# Reading a nanobody interface on a bacterial WGR domain-containing protein

The surface this nanobody covers on its target, a bacterial WGR domain-containing protein, has two main parts. One is a lysine-rich helix with a small nonpolar patch, lying near the target's N-terminus. The other is a leucine-rich helical stretch near the C-terminus. All structures and binding changes here are computed from modelled interfaces, not measured.

Target sequence: MAYLEYRDEQSEKFWQINIEGCSHTVTFGRIGTKGQSKTKTFASAEKCEKDAAKLIQSKKAKGYVAPGETPQTKAPAESLLATTLSAA

Starting nanobody: QVQLQESGGGLVQAGGSLRLSCAASGTSFVILNGGWYRQAPGKEREFVAAINLGGGTNYADSVKGRFTISRDNAKNTVYLQMNSLKPEDTAVYYCAVEVVYLITGGLGDYWGQGTQVTVSS

Modelled complex:
Amino acid sequence: MAYLEYRDEQSEKFWQINIEGCSHTVTFGRIGTKGQSKTKTFASAEKCEKDAAKLIQSKKAKGYVAPGETPQTKAPAESLLATTLSAA
Amino acid sequence: QVQLQESGGGLVQAGGSLRLSCAASGTSFVILNGGWYRQAPGKEREFVAAINLGGGTNYADSVKGRFTISRDNAKNTVYLQMNSLKPEDTAVYYCAVEVVYLITGGLGDYWGQGTQVTVSS
């Protein structure tokens, strides 16, 4: 289960995703609350995992980080591939 | 941890074709971005082709129309189809992938060991 947080001067939000077979459940809200959960079911585990990966990638691009991780818009080797693909 | 296995390199005559494969193995990950780079003797490593999770691609100008990058998500494999090969395509080709680990949400970057492609006149 991946768990990410977003924090700035006005916001303290969490976002997490749990994968079970062909479904994933996203839970999100203000840090310290239960939040809201949404479950989505896919035709296959592969499609579920692909969608989960897209969501995690999107949240990290918006500044969500794992606890203890510094908010970043780049990483060394991954920046190289991402920069090339963004230009396309 | 993810491990990469490259294959498909070798010696080929100009005008010929080769298909490189880069198979990623490990536990509970998804390849976000995959790509191929190459390095000829005495030159810096250069970008060849890249593919994102949604299938969008980008190519170096020197290979457009001749090389095609593709991926098979079920096999965690990235491919490079190289057609109309020229002697200047001679290089060591390196696979590179950016992955996300589904259990942690962590990112990982991995490079293959390289596979030699030699195009003879």

Numbering runs sequentially along each chain, with no antibody scheme. At the start, binder V30, L32, L53, V100, L102 and L107 line the target helix from E49 to K60. Binder N33, Y37, F47, A50, A96 and W111 cover target L80, L81, T84 and L85. Each mutant is made from the best design so far, the incumbent, and compared with it.

## 1. L102->V

Predicted affinity after L102->V turns out far lower. In the incumbent, this CDR3 leucine rests against target I19, E49 and A53, where a strand meets the helix. With valine, the model finds no reliable binding pose. Valine is shorter and branches closer to the backbone, so it probably cannot fill the same space.

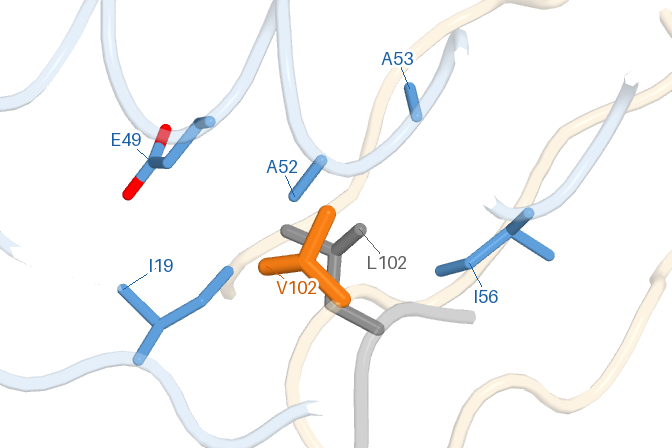
L102->V, with the old side chain in gray, the new one in orange, and target I19, E49, A52, A53 and I56 in blue. The close-ups each come from a single predicted structure, whose polar contacts are dashed; a bond that most other predictions lack is treated as absent in the text.

## 2. G34->M

The computed effect of G34->M on binding is strongly negative. This CDR1 glycine only grazes target L81, and the methionine mutant cannot be placed with confidence. Several binder side chains already surround that leucine, so the glycine may be what leaves room for it.

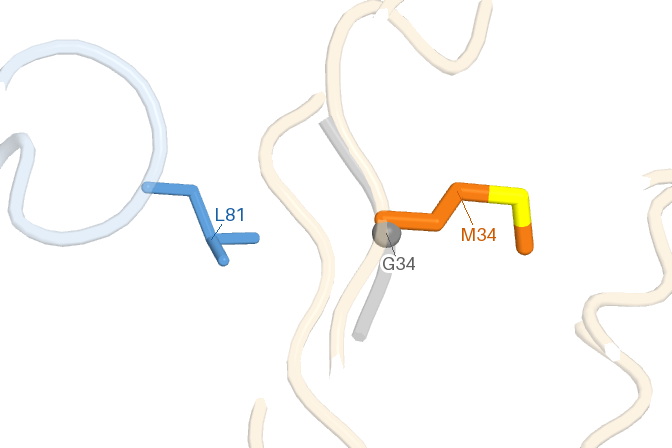
G34->M beside target L81.

## 3. L102->F and L107->T

The mutant with L102->F and L107->T is expected to bind much more weakly than the incumbent. The two CDR3 leucines sit on target I19, E49 and A53 and on target K60, respectively, and no dependable complex emerges without them. The ring may crowd the first site, or threonine may cover too little of the lysine, but the edits cannot be judged separately.

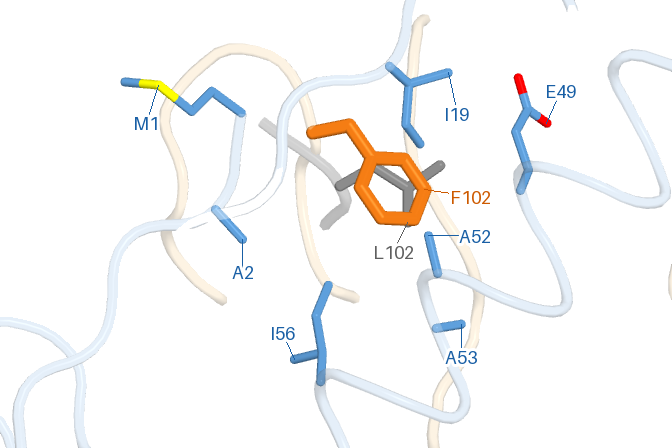
L102->F among target M1, A2, I19, E49, A53 and I56.

## 4. L53->E

Against the incumbent, L53->E is predicted to make a far poorer binder. The CDR2 leucine lies across target K50, A53 and K54, while the glutamate mutant has no settled pose. An acid beside two lysines looks attractive, but lysine also has a long hydrocarbon stem. Those stems and the alanine probably form a nonpolar seat that suits leucine.

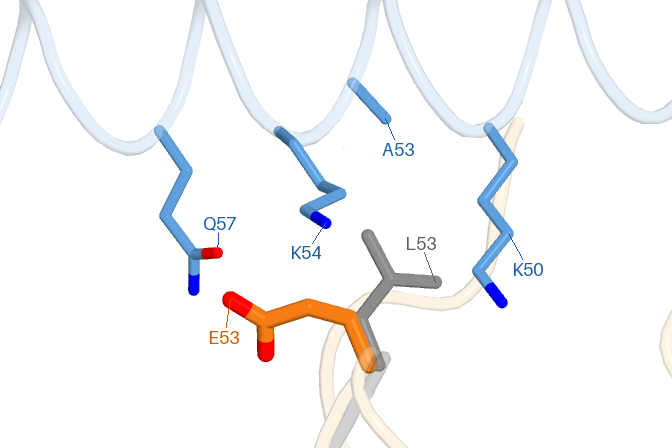
L53->E overlaid on the incumbent's pose, with target K50, A53, K54 and Q57.

## 5. L32->S

In the modelled complex, L32->S is an affinity-reducing edit. The CDR1 leucine leans on target Q57, which serine hardly reaches. The binder still docks, so this looks like a local loss of packing, with no hydrogen bond appearing in return.

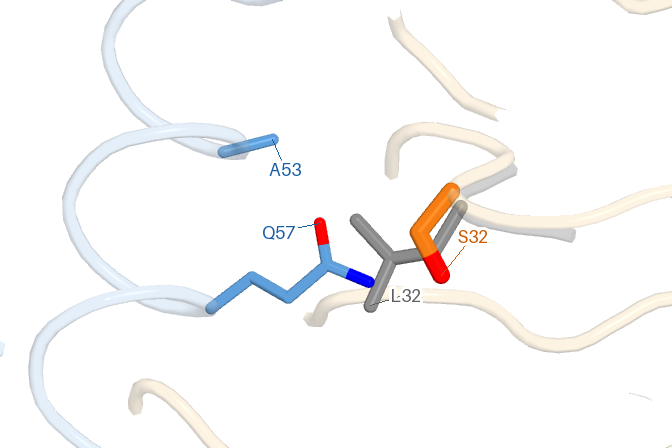
L32->S next to target A53 and Q57.

## 6. L102->W

The prediction for L102->W is highly unfavorable. Leucine's contacts with target I19, E49 and A53 give way to an uncertain docking. Since the smaller valine and the much larger tryptophan both fail as single edits, this site seems to select for size and shape as well as hydrophobicity.

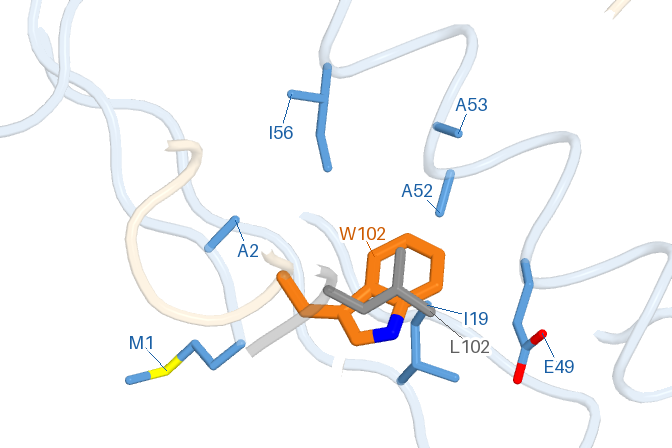
L102->W among target M1, A2, I19, E49, A53 and I56.

## 7. L53->W and D109->E

Computed affinity following L53->W and D109->E comes out far lower. Binder L53 covers target K50, A53 and K54, whereas D109 in CDR3 has no lasting partner. The mutant yields no trustworthy pose. Putting a bulky indole on the helix is the more obvious suspect, although neither edit is tested alone.

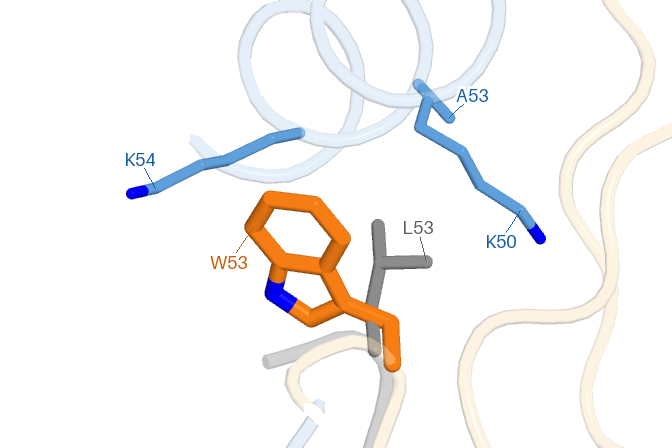
L53->W with target K50, A53 and K54.

## 8. T57->Y and D109->N

The predicted effect of T57->Y with D109->N is positive. Neither original residue holds a steady contact. Now Y57 in CDR2 brushes target L85 and A88, and N109 lightly meets target E78 and S79. Tyrosine may extend the cover over the C-terminal stretch, and losing a negative charge near E78 may ease repulsion. The contacts are faint and the credit cannot be divided. Both edits go into the new incumbent.

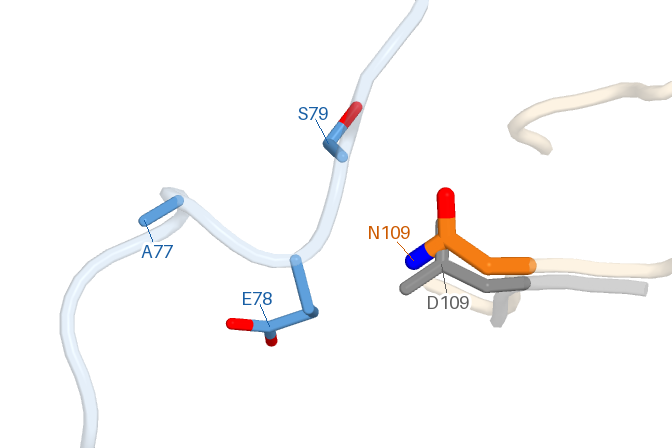
D109->N near target A77, E78 and S79.

## 9. L107->F

The L107->F mutant is expected to bind about as well as the incumbent. Phenylalanine lies against target K60, as leucine does. Elsewhere, binder E98 gains packing against target L81, while binder I103 loses its backbone hydrogen bond to target M1. These shifts may offset each other, and the incumbent keeps leucine.

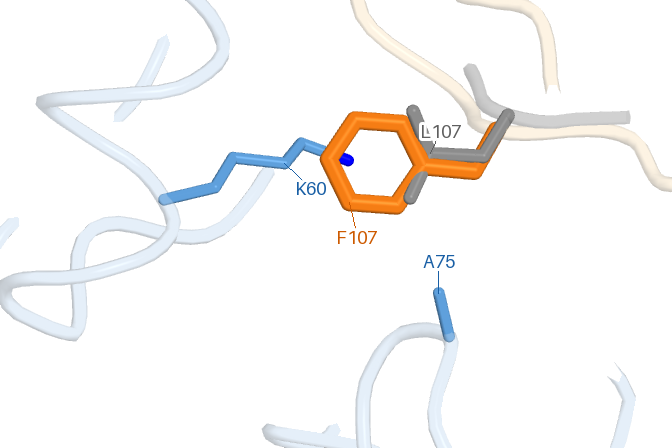
L107->F with target K60 and A75.

## 10. G106->F

Compared with the incumbent, G106->F is predicted to give a better binder. The CDR3 glycine has no regular contact, but phenylalanine settles onto target loop residues A66, G68 and E69. A flat ring plausibly suits a surface where small residues leave the backbone exposed.

The backbone of binder L107 also gains hydrogen bonds to target E69 and Q72, and binder N109 bonds to Q72. In exchange, binder Y37 loses its packing with target L81, and binder F47 and N58 lose their packing and hydrogen bond, respectively, with target T84. F106 is carried forward.

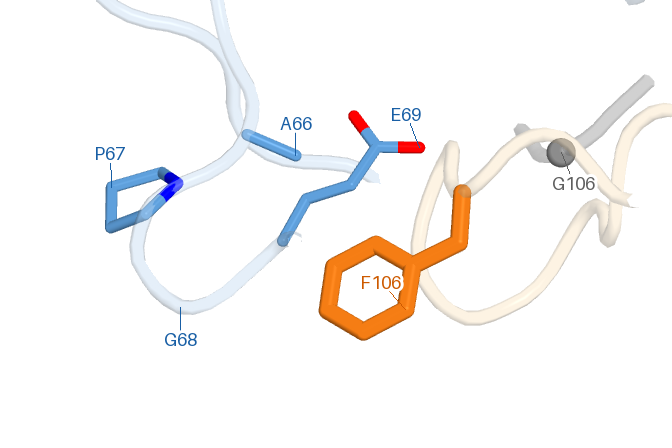
G106->F beside target A66, P67, G68 and E69.

## 11. T104->V and L107->P

For the modelled complex, T104->V with L107->P is a sharply affinity-reducing change. In CDR3, T104 skims target A2, Y3 and A66, while L107 covers target K60 and bonds through its backbone to E69 and Q72. The mutant has no convincing pose. Proline lacks an amide hydrogen and restricts loop shape, which could explain the loss, though valine may contribute.

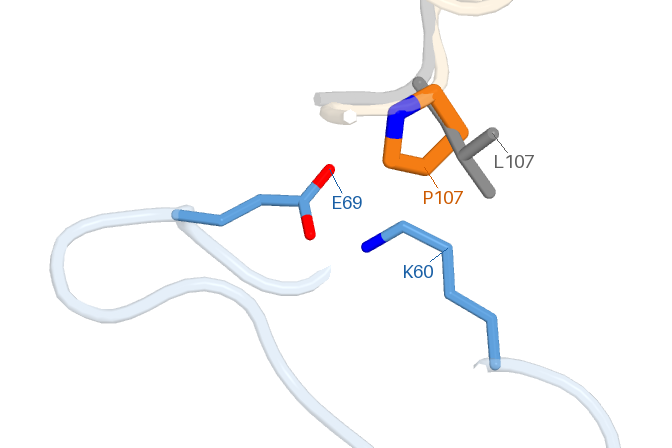
L107->P overlaid on the incumbent's pose, with target K60 and E69.

## 12. Y57->M and L102->K

The model rates Y57->M with L102->K as very unfavorable for binding. Binder Y57 by now just grazes target A88, whereas L102 still sits on target I19, E49 and A53. The mutant cannot be docked reliably. Lysine could in principle pair with E49, but burying its charge is probably costly. The methionine's share is unknown.

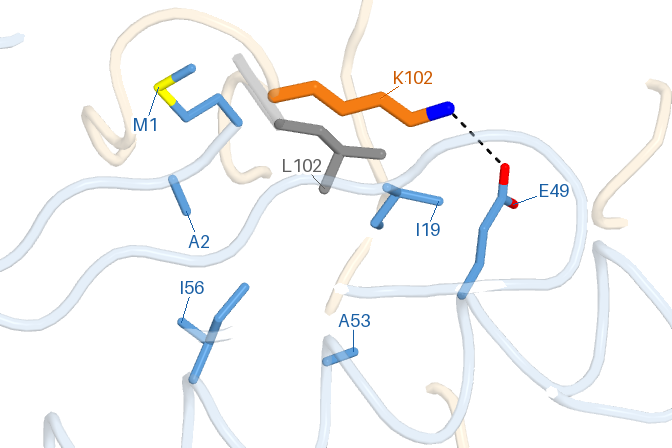
L102->K among target M1, A2, I19, E49, A53 and I56.

## 13. L53->F and G105->D

Modelled affinity after L53->F and G105->D ends up far lower. In the incumbent, binder L53 spans target K50, A53 and K54, and the backbone of G105 in CDR3 hydrogen-bonds to target K60. No clear binding mode survives. The ring may fit the helix poorly, or aspartate may disturb a turn that needs glycine.

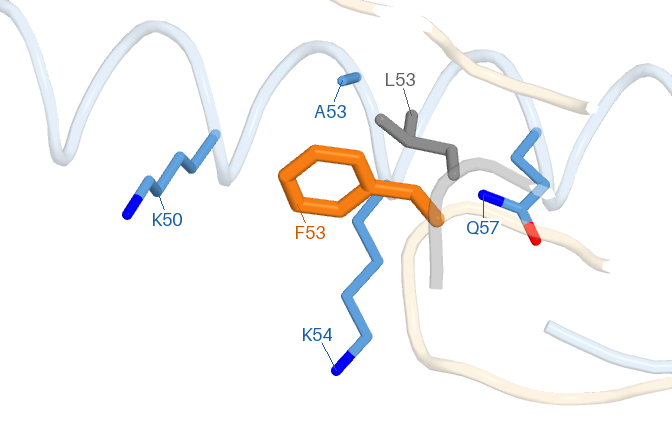
L53->F with target K50, A53, K54 and Q57.

## 14. N58->L

The computed effect of N58->L is roughly neutral. This CDR2 asparagine rests on target T84, and leucine keeps no consistent contact. That packing apparently contributes little in this incumbent. The edit is not kept.

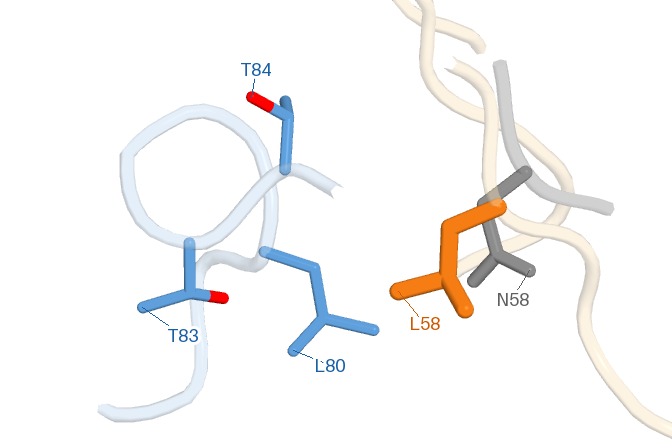
N58->L near target L80, T83 and T84.

## 15. L107->F

Made this time alongside F106, the L107->F mutant is expected to bind far more weakly than the incumbent. Leucine now combines packing on target K60 with backbone bonds to target E69 and Q72, and phenylalanine leaves the pose unresolved. The same edit is about neutral in mutant 9. Perhaps CDR3, once engaged with the target loop, has no room for a second ring. A tolerated edit needs retesting when its neighbors change.

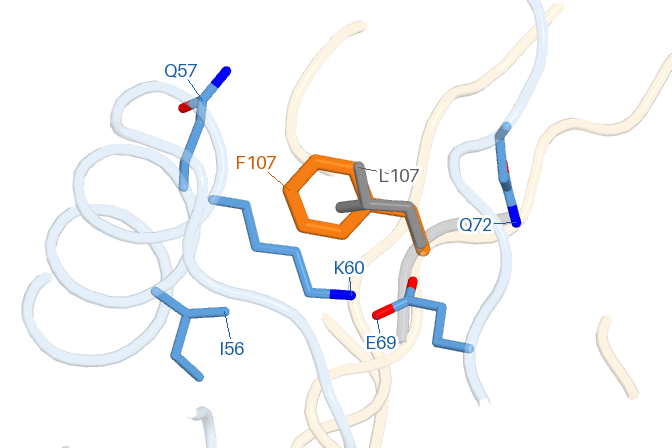
L107->F with target I56, Q57, K60, E69 and Q72.

## 16. N109->W

Against the incumbent, N109->W is predicted to leave binding essentially unchanged. Asparagine's hydrogen bond to target Q72 becomes packing against the same residue, and binder N58 regains its bond to the backbone of target T84. The position seems to have room for bulk without rewarding it, and N109 stays.

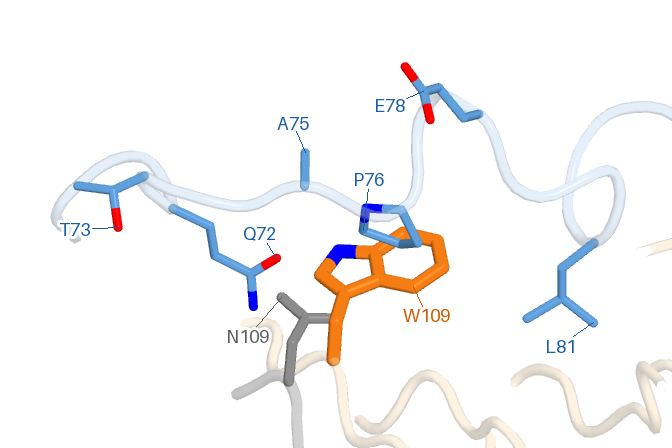
N109->W with target Q72, T73, A75, P76, E78 and L81.

## 17. E98->D

In the predicted complex, E98->D is an affinity-enhancing edit. The CDR3 glutamate has no stable partner, but aspartate hydrogen-bonds to target S79 and nestles against L81. The charge is the same, so the gain probably comes from a shorter side chain placing its carboxylate better.

Binder Y37 returns to target L81, and binder F47 and N58 recover their packing and hydrogen bond with target T84. Binder L107 and N109 give up their bonds to target Q72. This mutant becomes the incumbent.

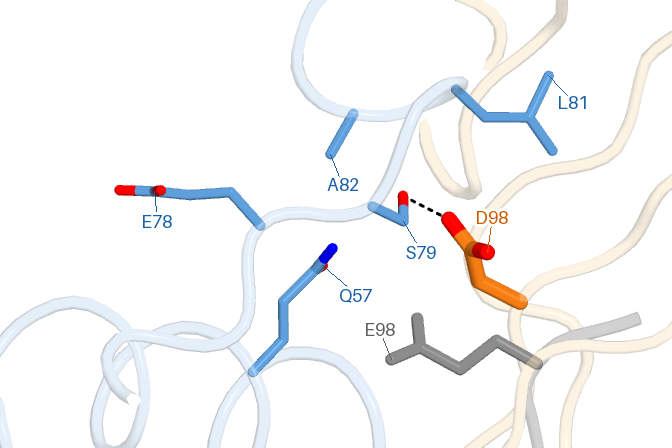
E98->D with target Q57, E78, S79, L81 and A82.

## 18. V100->N

The prediction for V100->N is strongly unfavorable. This CDR3 valine sits on target A53 and I56, and the asparagine mutant has no credible placement. An amide on that nonpolar patch would likely shed water without finding replacement hydrogen bonds.

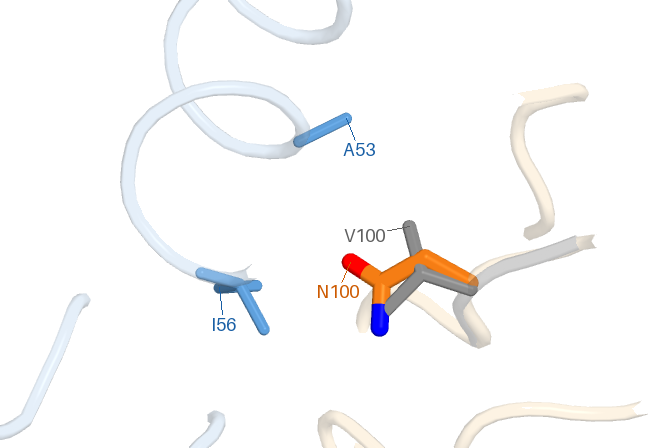
V100->N overlaid on the incumbent's pose, with target A53 and I56.

## 19. T104->W

Predicted affinity following T104->W turns out far lower. Threonine makes only glancing contact with target A2, Y3 and A66, yet tryptophan leaves no well-defined complex. Such light contacts do not explain the size of the loss, though the indole may simply not fit beside the target's N-terminus.

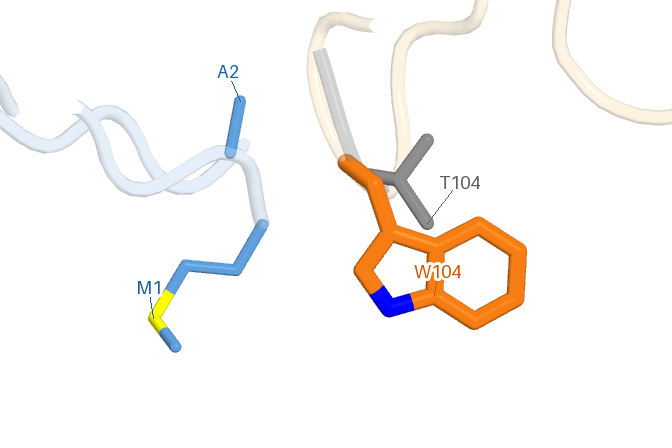
T104->W beside target M1 and A2.

## What this target wants from a binder

The best design overall is mutant 17, which carries T57->Y, E98->D, G106->F and D109->N. It is predicted to bind far better than the starting nanobody, and its interface is modelled with confidence.

Final nanobody: QVQLQESGGGLVQAGGSLRLSCAASGTSFVILNGGWYRQAPGKEREFVAAINLGGGYNYADSVKGRFTISRDNAKNTVYLQMNSLKPEDTAVYYCAVDVVYLITGFLGNYWGQGTQVTVSS

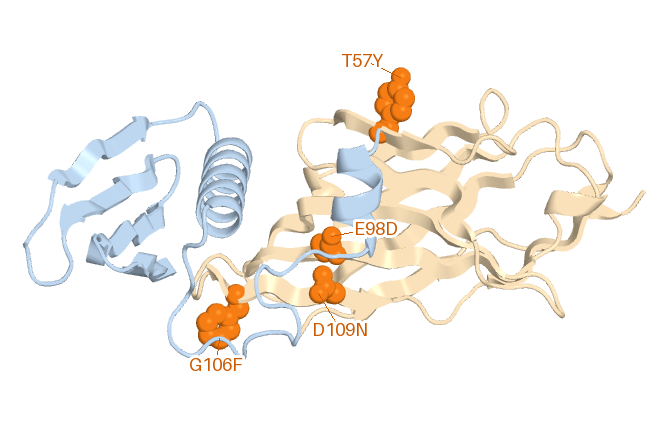
The whole final complex, with the target in pale blue, the binder in pale orange and the side chains that differ from the start as orange spheres.

On the lysine-rich helix, the predictions favor closely fitted aliphatic side chains around target A53: leucine at binder positions 32, 53 and 102, and valine at 100. At the C-terminal stretch, they favor keeping binder G34 beside target L81, within the cover provided by binder N33, Y37, F47 and W111, and a short aspartate at 98 to meet target S79. At the target loop from A66 to E69, they favor phenylalanine at binder 106, flanked by G105 and L107 on target K60. Binder Y57 and N109 help as a pair, while positions 58 and 109 each tolerate a hydrophobic replacement without gain.

The predictions argue against resizing binder L102, putting polar or charged residues at 32, 53 or 100, adding bulk at 34 or 104, and placing a second phenylalanine at 107 next to F106.